Designing an antibody against a Burkholderiaceae helix-turn-helix protein

The surface this antibody covers is built from a short helix, the glycine-containing turn that follows it, and part of a helix further along the chain. It is largely hydrophobic, with a few polar and acidic side chains mixed in. It belongs to our target, a helix-turn-helix domain-containing protein from Burkholderiaceae, and the sequence here may be just one domain of that protein.

Target: MLETHMSCVYGKRPNMSSVGARLREERRRLGLTQDQLALIAGVTRRAQTRYETDANSASSAYFSAIAEVGIDVLYVLTGRRAIPVQATLSEEELALLDNYRHSSREDQAAMRRMGLAMSKQTSEKKRNGTTGGA

Starting antibody Fv: VH: EVQLVQSGAEVKKPGSSVKVSCKASGGTFSSYFTSWVRQAPGQGLEWMGVINLAEGLTNYAQKFQGRVTITADESTSTAYMELSSLRSEDTAVYYCARSLRRFGFMLLAYWGQGTLVTVSS VL: NFMLTQPHSVSESPGKTVTISCTRSSGSIGNRRVQWYQQRPGSAPTTVIYENTKRPSGVPDRFSGSIDSSSNSASLTISGLKTEDEADYYCQSFDISDVSAVFGGGTKLTVL

A model of the two together, with the target as the first chain:
């Protein structure tokens, strides 16, 4: 069951590393050096290193600053990751979204109109029992 | 209330270096970032780099990597920008600008008066 | 690496409203704080908008900033235009890939 599988993944406490380890993970995900993240946060390199090794706790001002550059502060603080829309989408869905984002405003509007029309057709078939797959 | 006073205009030959100073009066040195921004005649603003005054950590725009060095001296409340291997295209007004910590490193809240650097034979 | 594109110039009459656009070439404009600077001839720039929409103390409320995610752009709007508003205007945002500030090309506002 998909819901049961996702609940087990989110409930795994032993997979949650320390705050410092998750901070390092997020910094590395963004391709930032300790010096660069320290620069952004307005702290010393030593302070940054100590935050990443859990030797010191960082302030709320620090977390506010690093959120500006895309650090997932909720994940760093709690171990709970916000699920990006991309991570819940199939390859076909991602390609469709990418095509939409790289289309003109006129074509984007046409895509939205077409998508709505097609979804109503599918909903009507489902209500009449013709799809059988639901 | 915070004033940034830059060193005077300079005329330089191609291939030489220039070092522009930016002295702050008012405010606390360690509470700021200092950026350097240049503007060629009739052109737009171009960010060159930043220094975290408390630590001396720097970051430079890729275009200037290897030619620019930004430093600071806390005892005199002065930041410096040195640009080497000067070319005629480096003729510009060079501004220092300070970012208040509470607005993040990218808001350039206070600006110096600018320093004209002319590079000619 | 991205660019911020502004119109080269705009003009409008006193009392009217002008909007200056700032379009980000790649990556979302909405994920980064946008600043706007005013530069009068012979002077250093000054901040008129920070953090997308906020005005520093002393900047009139006829200056406003906005973000349009659908066009991936920021806008500076000046209503009740005055001759003293004649200046160059620059938008500025953050490039995380280089840990750097990026300025738009600038817009010369002429008040006729």
């Amino acid at each position: 069951m998909l819901e049961t599988h996702m609940s087990c993944v989110y409930g795994k406490r032993p997979n949650m590393s320390s705050v410092g380890a998750r901070l390092r993970e997020e910094r590395r995900r963004l391709g930032l050096t300790q010096d660069q993240l320290a620069l952004i946060a307005g702290v010393t390199r030593r302070a940054q290193t100590r935050y990443e090794t859990d030797a010191n706790s960082a302030s709320s001002a620090y977390f506010s600053a690093i959120a500006e550059v895309g650090i997932d502060v909720l994940y760093v603080l709690t171990g709970r990751r916000a699920i990006p829309v991309q991570a819940t989408l199939s390859e076909e869905e991602l390609a469709l979204l990418d095509n939409y984002r790289h289309s003109s405003r006129e074509d984007q509007a046409a895509m939205r109109r077409m998508g709505l029309a097609m979804s109503k057709q599918t909903s009507e078939k489902k209500r009449n029992g013709t799809t059988g797959g639901a | 209330e915070v004033q940034l006073v830059q060193s005077g205009a300079e005329v330089k030959k191609p291939g030489s270096s220039v070092k522009v100073s930016c002295k702050a009066s008012g405010g606390t040195f360690s509470s700021y970032f200092t950026s350097w921004v240049r503007q060629a005649p009739g052109q737009g603003l171009e960010w060159m780099g930043v220094i975290n005054l408390a630590e001396g950590l720097t970051n430079y725009a890729q275009k200037f990597q290897g030619r620019v060095t930004i430093t600071a001296d806390e005892s005199t409340s002065t930041a410096y920008m040195e640009l080497s291997s000067l070319r005629s295209e480096d003729t510009a007004v060079y501004y220092c600008a300070r970012s208040l910590r509470r607005f993040g490193f990218m808001l350039l809240a206070y600006w110096g008066q600018g320093t004209l650097v002319t590079v000619s034979s | 690496n991205f660019m911020l594109t502004q119109p080269h110039s705009v003009s409008e009459s006193p009392g009217k409203t002008v909007t200056i656009s700032c379009t980000r070439s790649s990556g979302s404009i909405g994920n980064r704080r946008v600043q706007w600077y005013q530069q009068r001839p012979g002077s250093a720039p000054t901040t008129v908008i920070y953090e997308n929409t906020k005005r520093p103390s002393g900047v009139p409320d006829r200056f406003s900033g906005s973000i349009d995610s659908s066009s991936n752009s920021a806008s500076l709007t000046i209503s009740g235009l005055k001759t003293e508003d004649e200046a160059d205007y620059y938008c500025q945002s953050f490039d995380i890939s280089d840990v750097s500030a990026v300025f738009g090309g600038g817009t010369k506002l002429t008040v006729l």

Numbering runs sequentially along each chain rather than following an antibody scheme. Binder residues are labelled VH or VL, and unlabelled residues are the target's. All the structures and binding outcomes here are computational estimates, and none has been measured. Each mutant is made from, and compared with, the best design so far, called the incumbent.

1. We begin with VH p.Asn52Ile + p.Leu57Ala, both in CDR-H2. VH Asn52 only grazes Ala38, Leu39, Gly42 and Val43, while VH Leu57 rests against Asp35, Ala38 and Leu39. It would seem that the pair leaves predicted affinity for the target lower. The mutant cannot be placed reliably on the target, but alanine is plausibly too short to cover the helix as leucine does. The starting design stays.

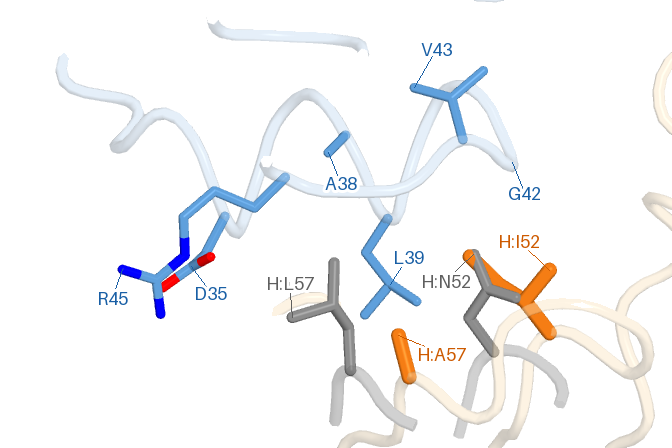
VH p.Asn52Ile + p.Leu57Ala near Asp35, Ala38, Leu39 and Gly42, with old side chains in gray, new ones in orange and target residues in blue. Each close-up shows one of several predicted models, with close polar atoms joined by dashes; some don't hold up in repeat predictions, and the text doesn't count them.

2. VH p.Phe33Met + p.Leu57Trp changes the same leucine along with VH Phe33, a CDR-H1 residue lying against Leu39 and Gly42. The modelled complex is likely much looser than with the incumbent, which stays. No dependable binding geometry emerges. Tryptophan may crowd the helix, or methionine may fit the turn less well than a ring, and the two effects cannot be separated.

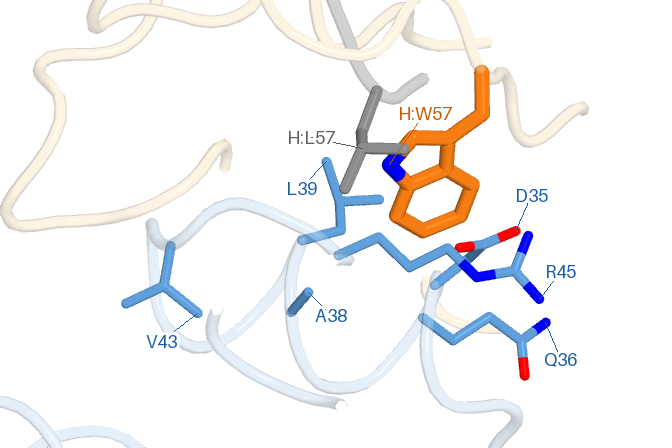
VH p.Leu57Trp beside Asp35, Gln36, Ala38 and Leu39.

3. VH p.Glu55Asn shortens and neutralizes a CDR-H2 side chain that leans on Thr44. Relative to the incumbent, the replacement is predicted to be detrimental to binding, and it is dropped. The new contacts are uncertain, though asparagine may lack the reach to sit against Thr44.

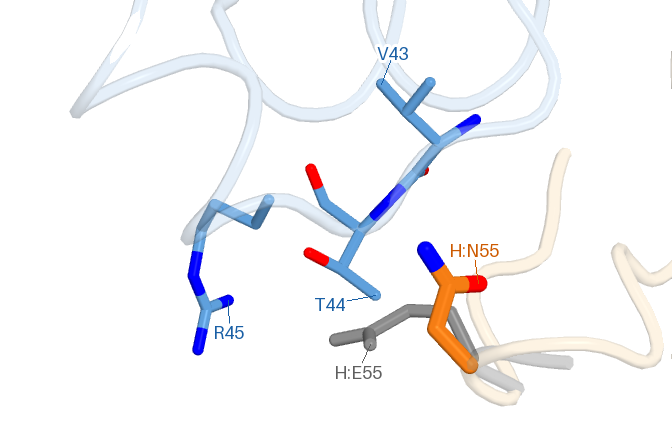
VH p.Glu55Asn, overlaid on the incumbent's pose, with Val43, Thr44 and Arg45.

4. VH p.Asn52Gln + p.Glu55Tyr alters both the light touch around the turn and the contact with Thr44. Predicted affinity seems to stay about where it was, so the incumbent holds. VH Gln52 hydrogen-bonds to the backbone of Ala38 and Val43 and sits against Leu39 and Gly42, while VH Tyr55 covers Val43 and Thr44. The contacts do not explain why this richer interface brings no gain.

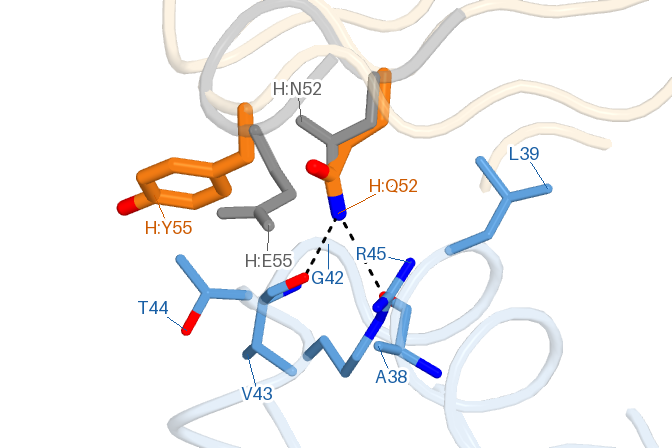
VH p.Asn52Gln + p.Glu55Tyr with Ala38, Leu39, Gly42, Val43 and Thr44.

5. VH p.Leu57Met + p.Thr58Glu replaces the leucine on Asp35, Ala38 and Leu39, plus a neighbor that just brushes Leu39. The complex is expected to be looser than with the incumbent, and the mutant is set aside. With no trustworthy pose, we can only infer that flexible methionine fits less snugly, or that a new negative charge is unwelcome in the vicinity of Asp35.

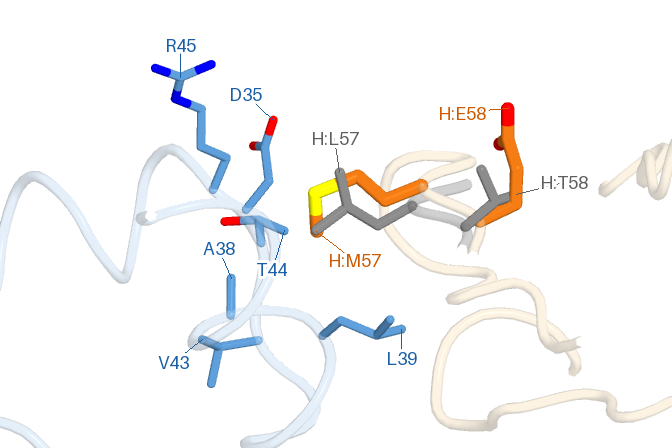
VH p.Leu57Met + p.Thr58Glu near Asp35, Ala38 and Leu39.

6. VH p.Val50Trp + p.Leu57Lys swaps out two aliphatic CDR-H2 side chains that both touch Leu39. The pair is predicted to be highly detrimental to binding and is discarded. Its placement on the target is unresolved. A bulky ring and a charged amine could each disturb the hydrophobic fit around Leu39.

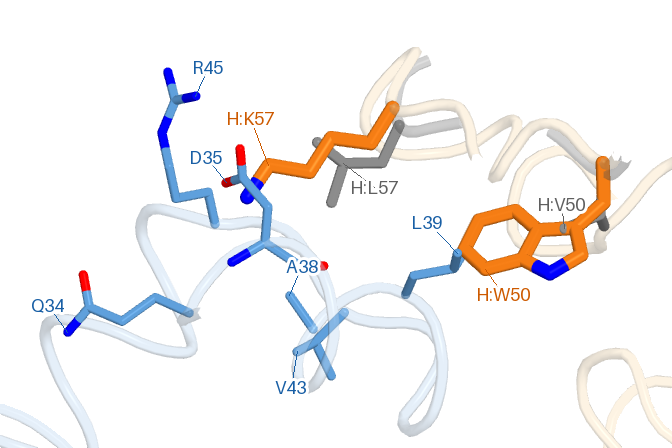
VH p.Val50Trp + p.Leu57Lys, overlaid on the incumbent's pose, with Asp35, Ala38 and Leu39.

7. VH p.Asn52Met + p.Glu55Asn returns to the asparagine skimming the turn and the glutamate on Thr44. It would seem that computed affinity is about unchanged, and the incumbent remains. VH Met52 settles against Leu39, Gly42 and Val43, whereas VH Asn55 hardly reaches Val43, Thr44 and Arg45. Since VH p.Glu55Asn alone fares worse, the methionine's added packing probably offsets that loss.

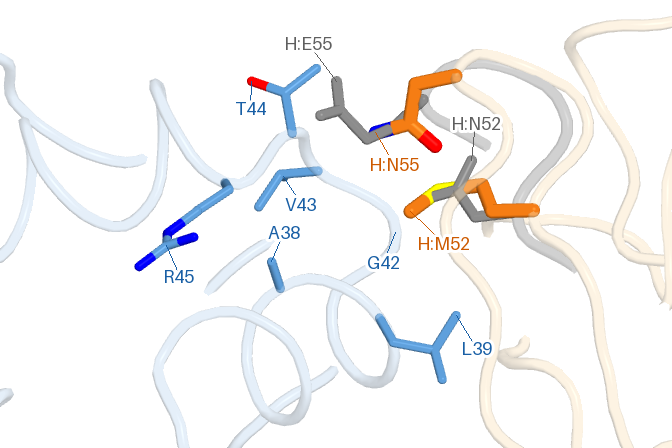
VH p.Asn52Met + p.Glu55Asn with Leu39, Gly42, Val43, Thr44 and Arg45.

8. VL p.Arg32Gln removes a positive charge from CDR-L1, where the arginine makes only glancing contact with Glu68 and Val69. The modelled complex is likely tighter, and this mutant becomes the incumbent. VL Gln32 has no consistent contact with the target, but VH Phe105 in CDR-H3 now meets Ile40. The benefit may be indirect, with the loops settling differently once the long arginine is gone.

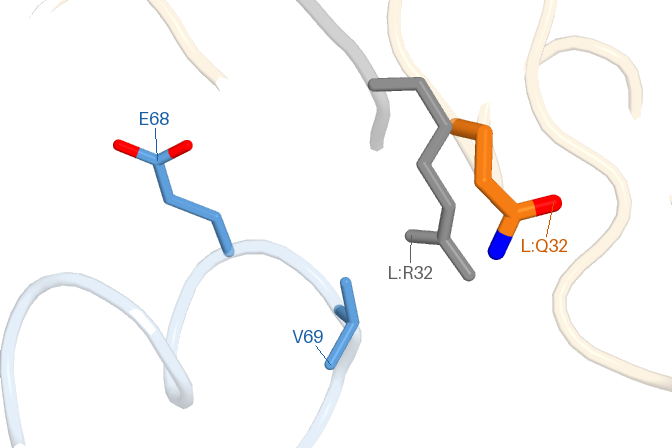
VL p.Arg32Gln with Glu68 and Val69.

9. Next is VH p.Phe33Leu + VL p.Ile96Asn. In the new incumbent, VH Phe33 lies on Gly42, and VL Ile96 in CDR-L3 nestles against Leu30, Leu32 and Val69. The combination is predicted to harm binding severely and is not kept. No reliable pose is found. A polar amide should suit that hydrophobic patch poorly, though losing the VH ring may also matter.

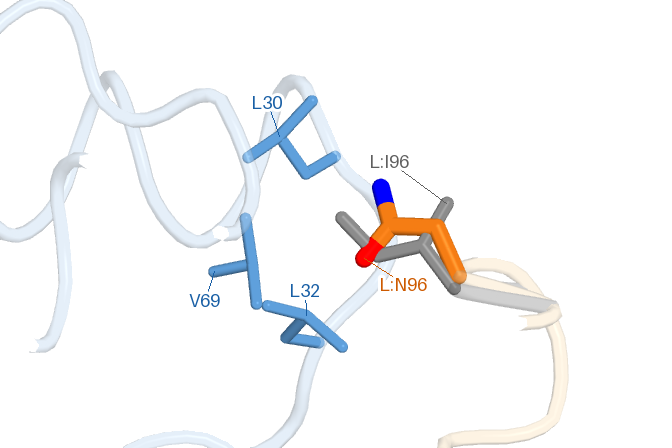
VL p.Ile96Asn, overlaid on the incumbent's pose, with Leu30, Leu32 and Val69.

10. VH p.Val50Leu + VL p.Ile96Asp changes the valine on Leu39 and the same CDR-L3 isoleucine. The pair appears to leave predicted affinity far lower, so the incumbent stands. The geometry is again uncertain. Burying a carboxylate among Leu30, Leu32 and Val69 would be costly, but a contribution from the larger VH Leu50 cannot be excluded.

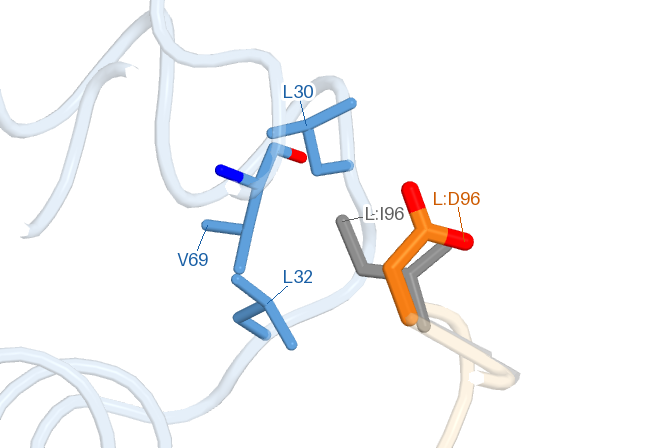
VL p.Ile96Asp, overlaid on the incumbent's pose, beside Leu30, Leu32 and Val69.

11. VL p.Arg33Asp reverses the charge of a CDR-L1 residue that lies against Glu68 and forms a salt bridge with it. The computed complex is likely looser than with the incumbent, so the arginine stays. VL Asp33 sits close to Glu68, and trading attraction for repulsion between like charges is the probable cause.

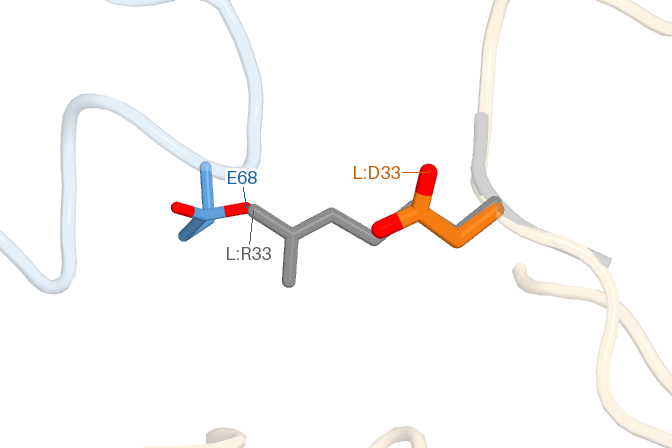
VL p.Arg33Asp with Glu68.

12. VH p.Phe33Tyr + VL p.Ile96Val adds a hydroxyl to the ring on Gly42 and trims the side chain touching Leu30, Leu32 and Val69. The pair is predicted to be beneficial for binding, and both replacements join the incumbent. VH Tyr33 hydrogen-bonds to the backbone of Leu39, Ile40 and Gly42 and presses on Leu39, while VL Val96 retains Leu32 and Val69. Elsewhere, VH Asn59 gains a hydrogen bond to Gln36, VL Gln32 gains one to the Glu68 backbone, and VH Val50 leaves Leu39. The end of a helix exposes backbone groups that a hydroxyl can satisfy, which makes tyrosine an appealing explanation, but neither replacement is tested alone.

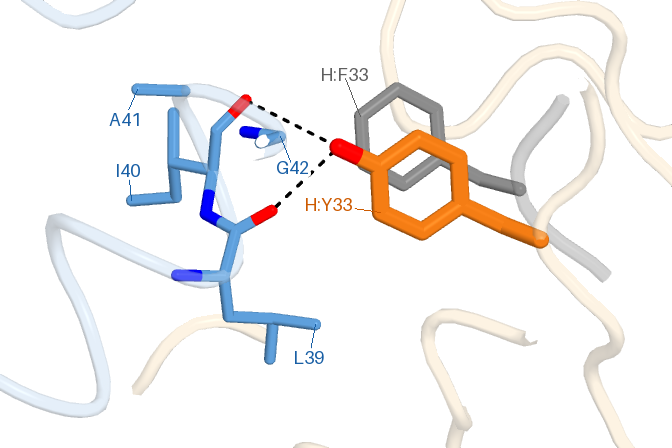
VH p.Phe33Tyr with Leu39, Ile40, Ala41 and Gly42.

13. VH p.Asn52His puts a ring where asparagine lightly brushes Leu39, Gly42 and Val43. It would seem that predicted affinity stays roughly level, and the incumbent is retained. VH His52 rests on Gly42. As in the glutamine and methionine mutants, closer contact here does not add up to a better design.

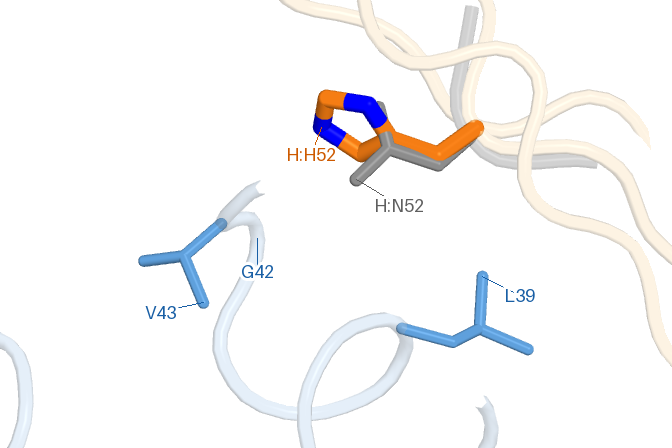
VH p.Asn52His near Leu39, Gly42 and Val43.

14. VL p.Ser97Asp changes a CDR-L3 serine that has no lasting contact with the target. The modelled complex is likely much looser than with the incumbent, so serine stays. VL Asp97 just reaches Leu30, and the hydrogen bond from VL Gln32 to the Glu68 backbone disappears. A charge beside the hydrophobic patch may shift the light chain loops, although these small contact changes hardly account for so large a drop.

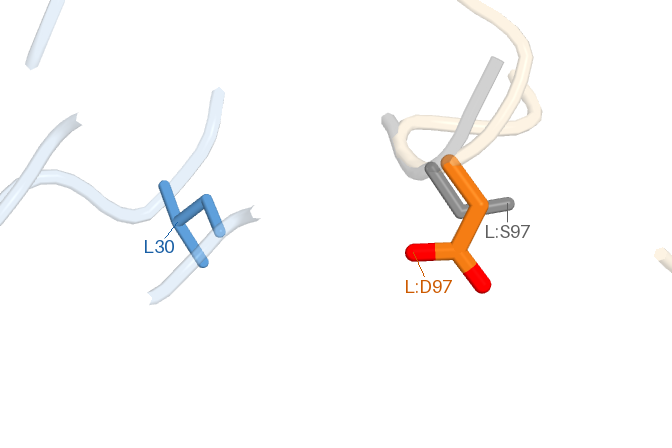
VL p.Ser97Asp with Leu30.

15. VH p.Tyr32Lys + p.Phe105Ile replaces a CDR-H1 tyrosine that makes no regular target contact and a CDR-H3 phenylalanine now lying on Leu39 and Ile40. Relative to the incumbent, the pair is expected to benefit binding, and it is carried forward. VH Lys32 likewise has no stable contact, VH Ile105 keeps Leu39, and VH Phe103 newly meets Ala65. The smaller isoleucine may let CDR-H3 reseat, but the lysine could also act indirectly, so the credit belongs to the pair.

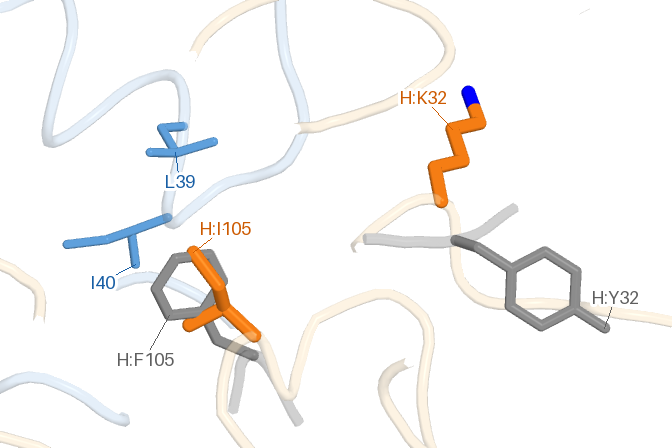
VH p.Tyr32Lys + p.Phe105Ile with Leu39 and Ile40.

That last mutant is the best design overall, carrying VH p.Tyr32Lys + p.Phe33Tyr + p.Phe105Ile and VL p.Arg32Gln + p.Ile96Val. It is predicted to bind far better than the starting design, with moderate confidence in the modelled interface.

Final design: VH: EVQLVQSGAEVKKPGSSVKVSCKASGGTFSSKYTSWVRQAPGQGLEWMGVINLAEGLTNYAQKFQGRVTITADESTSTAYMELSSLRSEDTAVYYCARSLRRFGIMLLAYWGQGTLVTVSS VL: NFMLTQPHSVSESPGKTVTISCTRSSGSIGNQRVQWYQQRPGSAPTTVIYENTKRPSGVPDRFSGSIDSSSNSASLTISGLKTEDEADYYCQSFDVSDVSAVFGGGTKLTVL

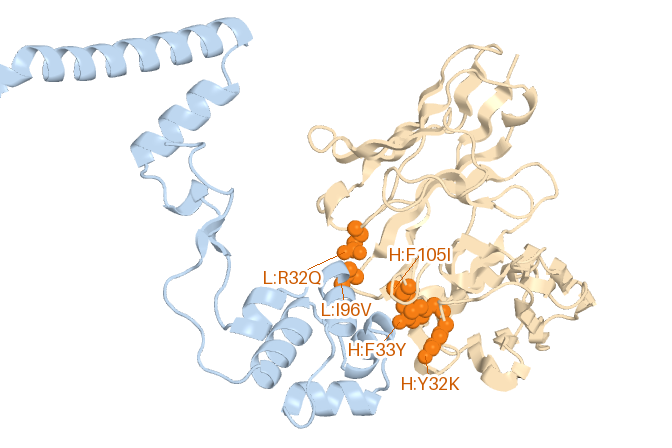
The whole final complex, with the target in pale blue, the binder in pale orange and side chains that differ from the start as orange spheres.

So what does this target want from a binder? The predictions favor well-sized hydrophobic side chains over its helices: VH Leu57 on Asp35, Ala38 and Leu39, VH Ile105 on Leu39, and VH Phe103 on Ala41, Ala61 and Ala65. The light chain completes the cover with VL Phe94 on Ile40 and Val69, VL Val96 on Val69, and VL Val99 on Gln36 and Ile40.

They also favor precisely placed polar groups. Tyrosine at VH 33 engages the backbone where the helix meets the turn, and VH Asn59 pairs with Gln36. Glu68 takes a salt bridge from VL Arg33 and a backbone hydrogen bond from the neutral VL Gln32. VH 55 seems to prefer a side chain long enough to reach Thr44, while VH 52 accepts several alternatives without a net gain.

The predictions argue against aspartate at VL 33 or VL 97. With less certainty, because these replacements come only in pairs, they also discourage polar or charged residues at VL 96, losing the ring at VH 33, enlarging VH Val50, and exchanging VH Leu57.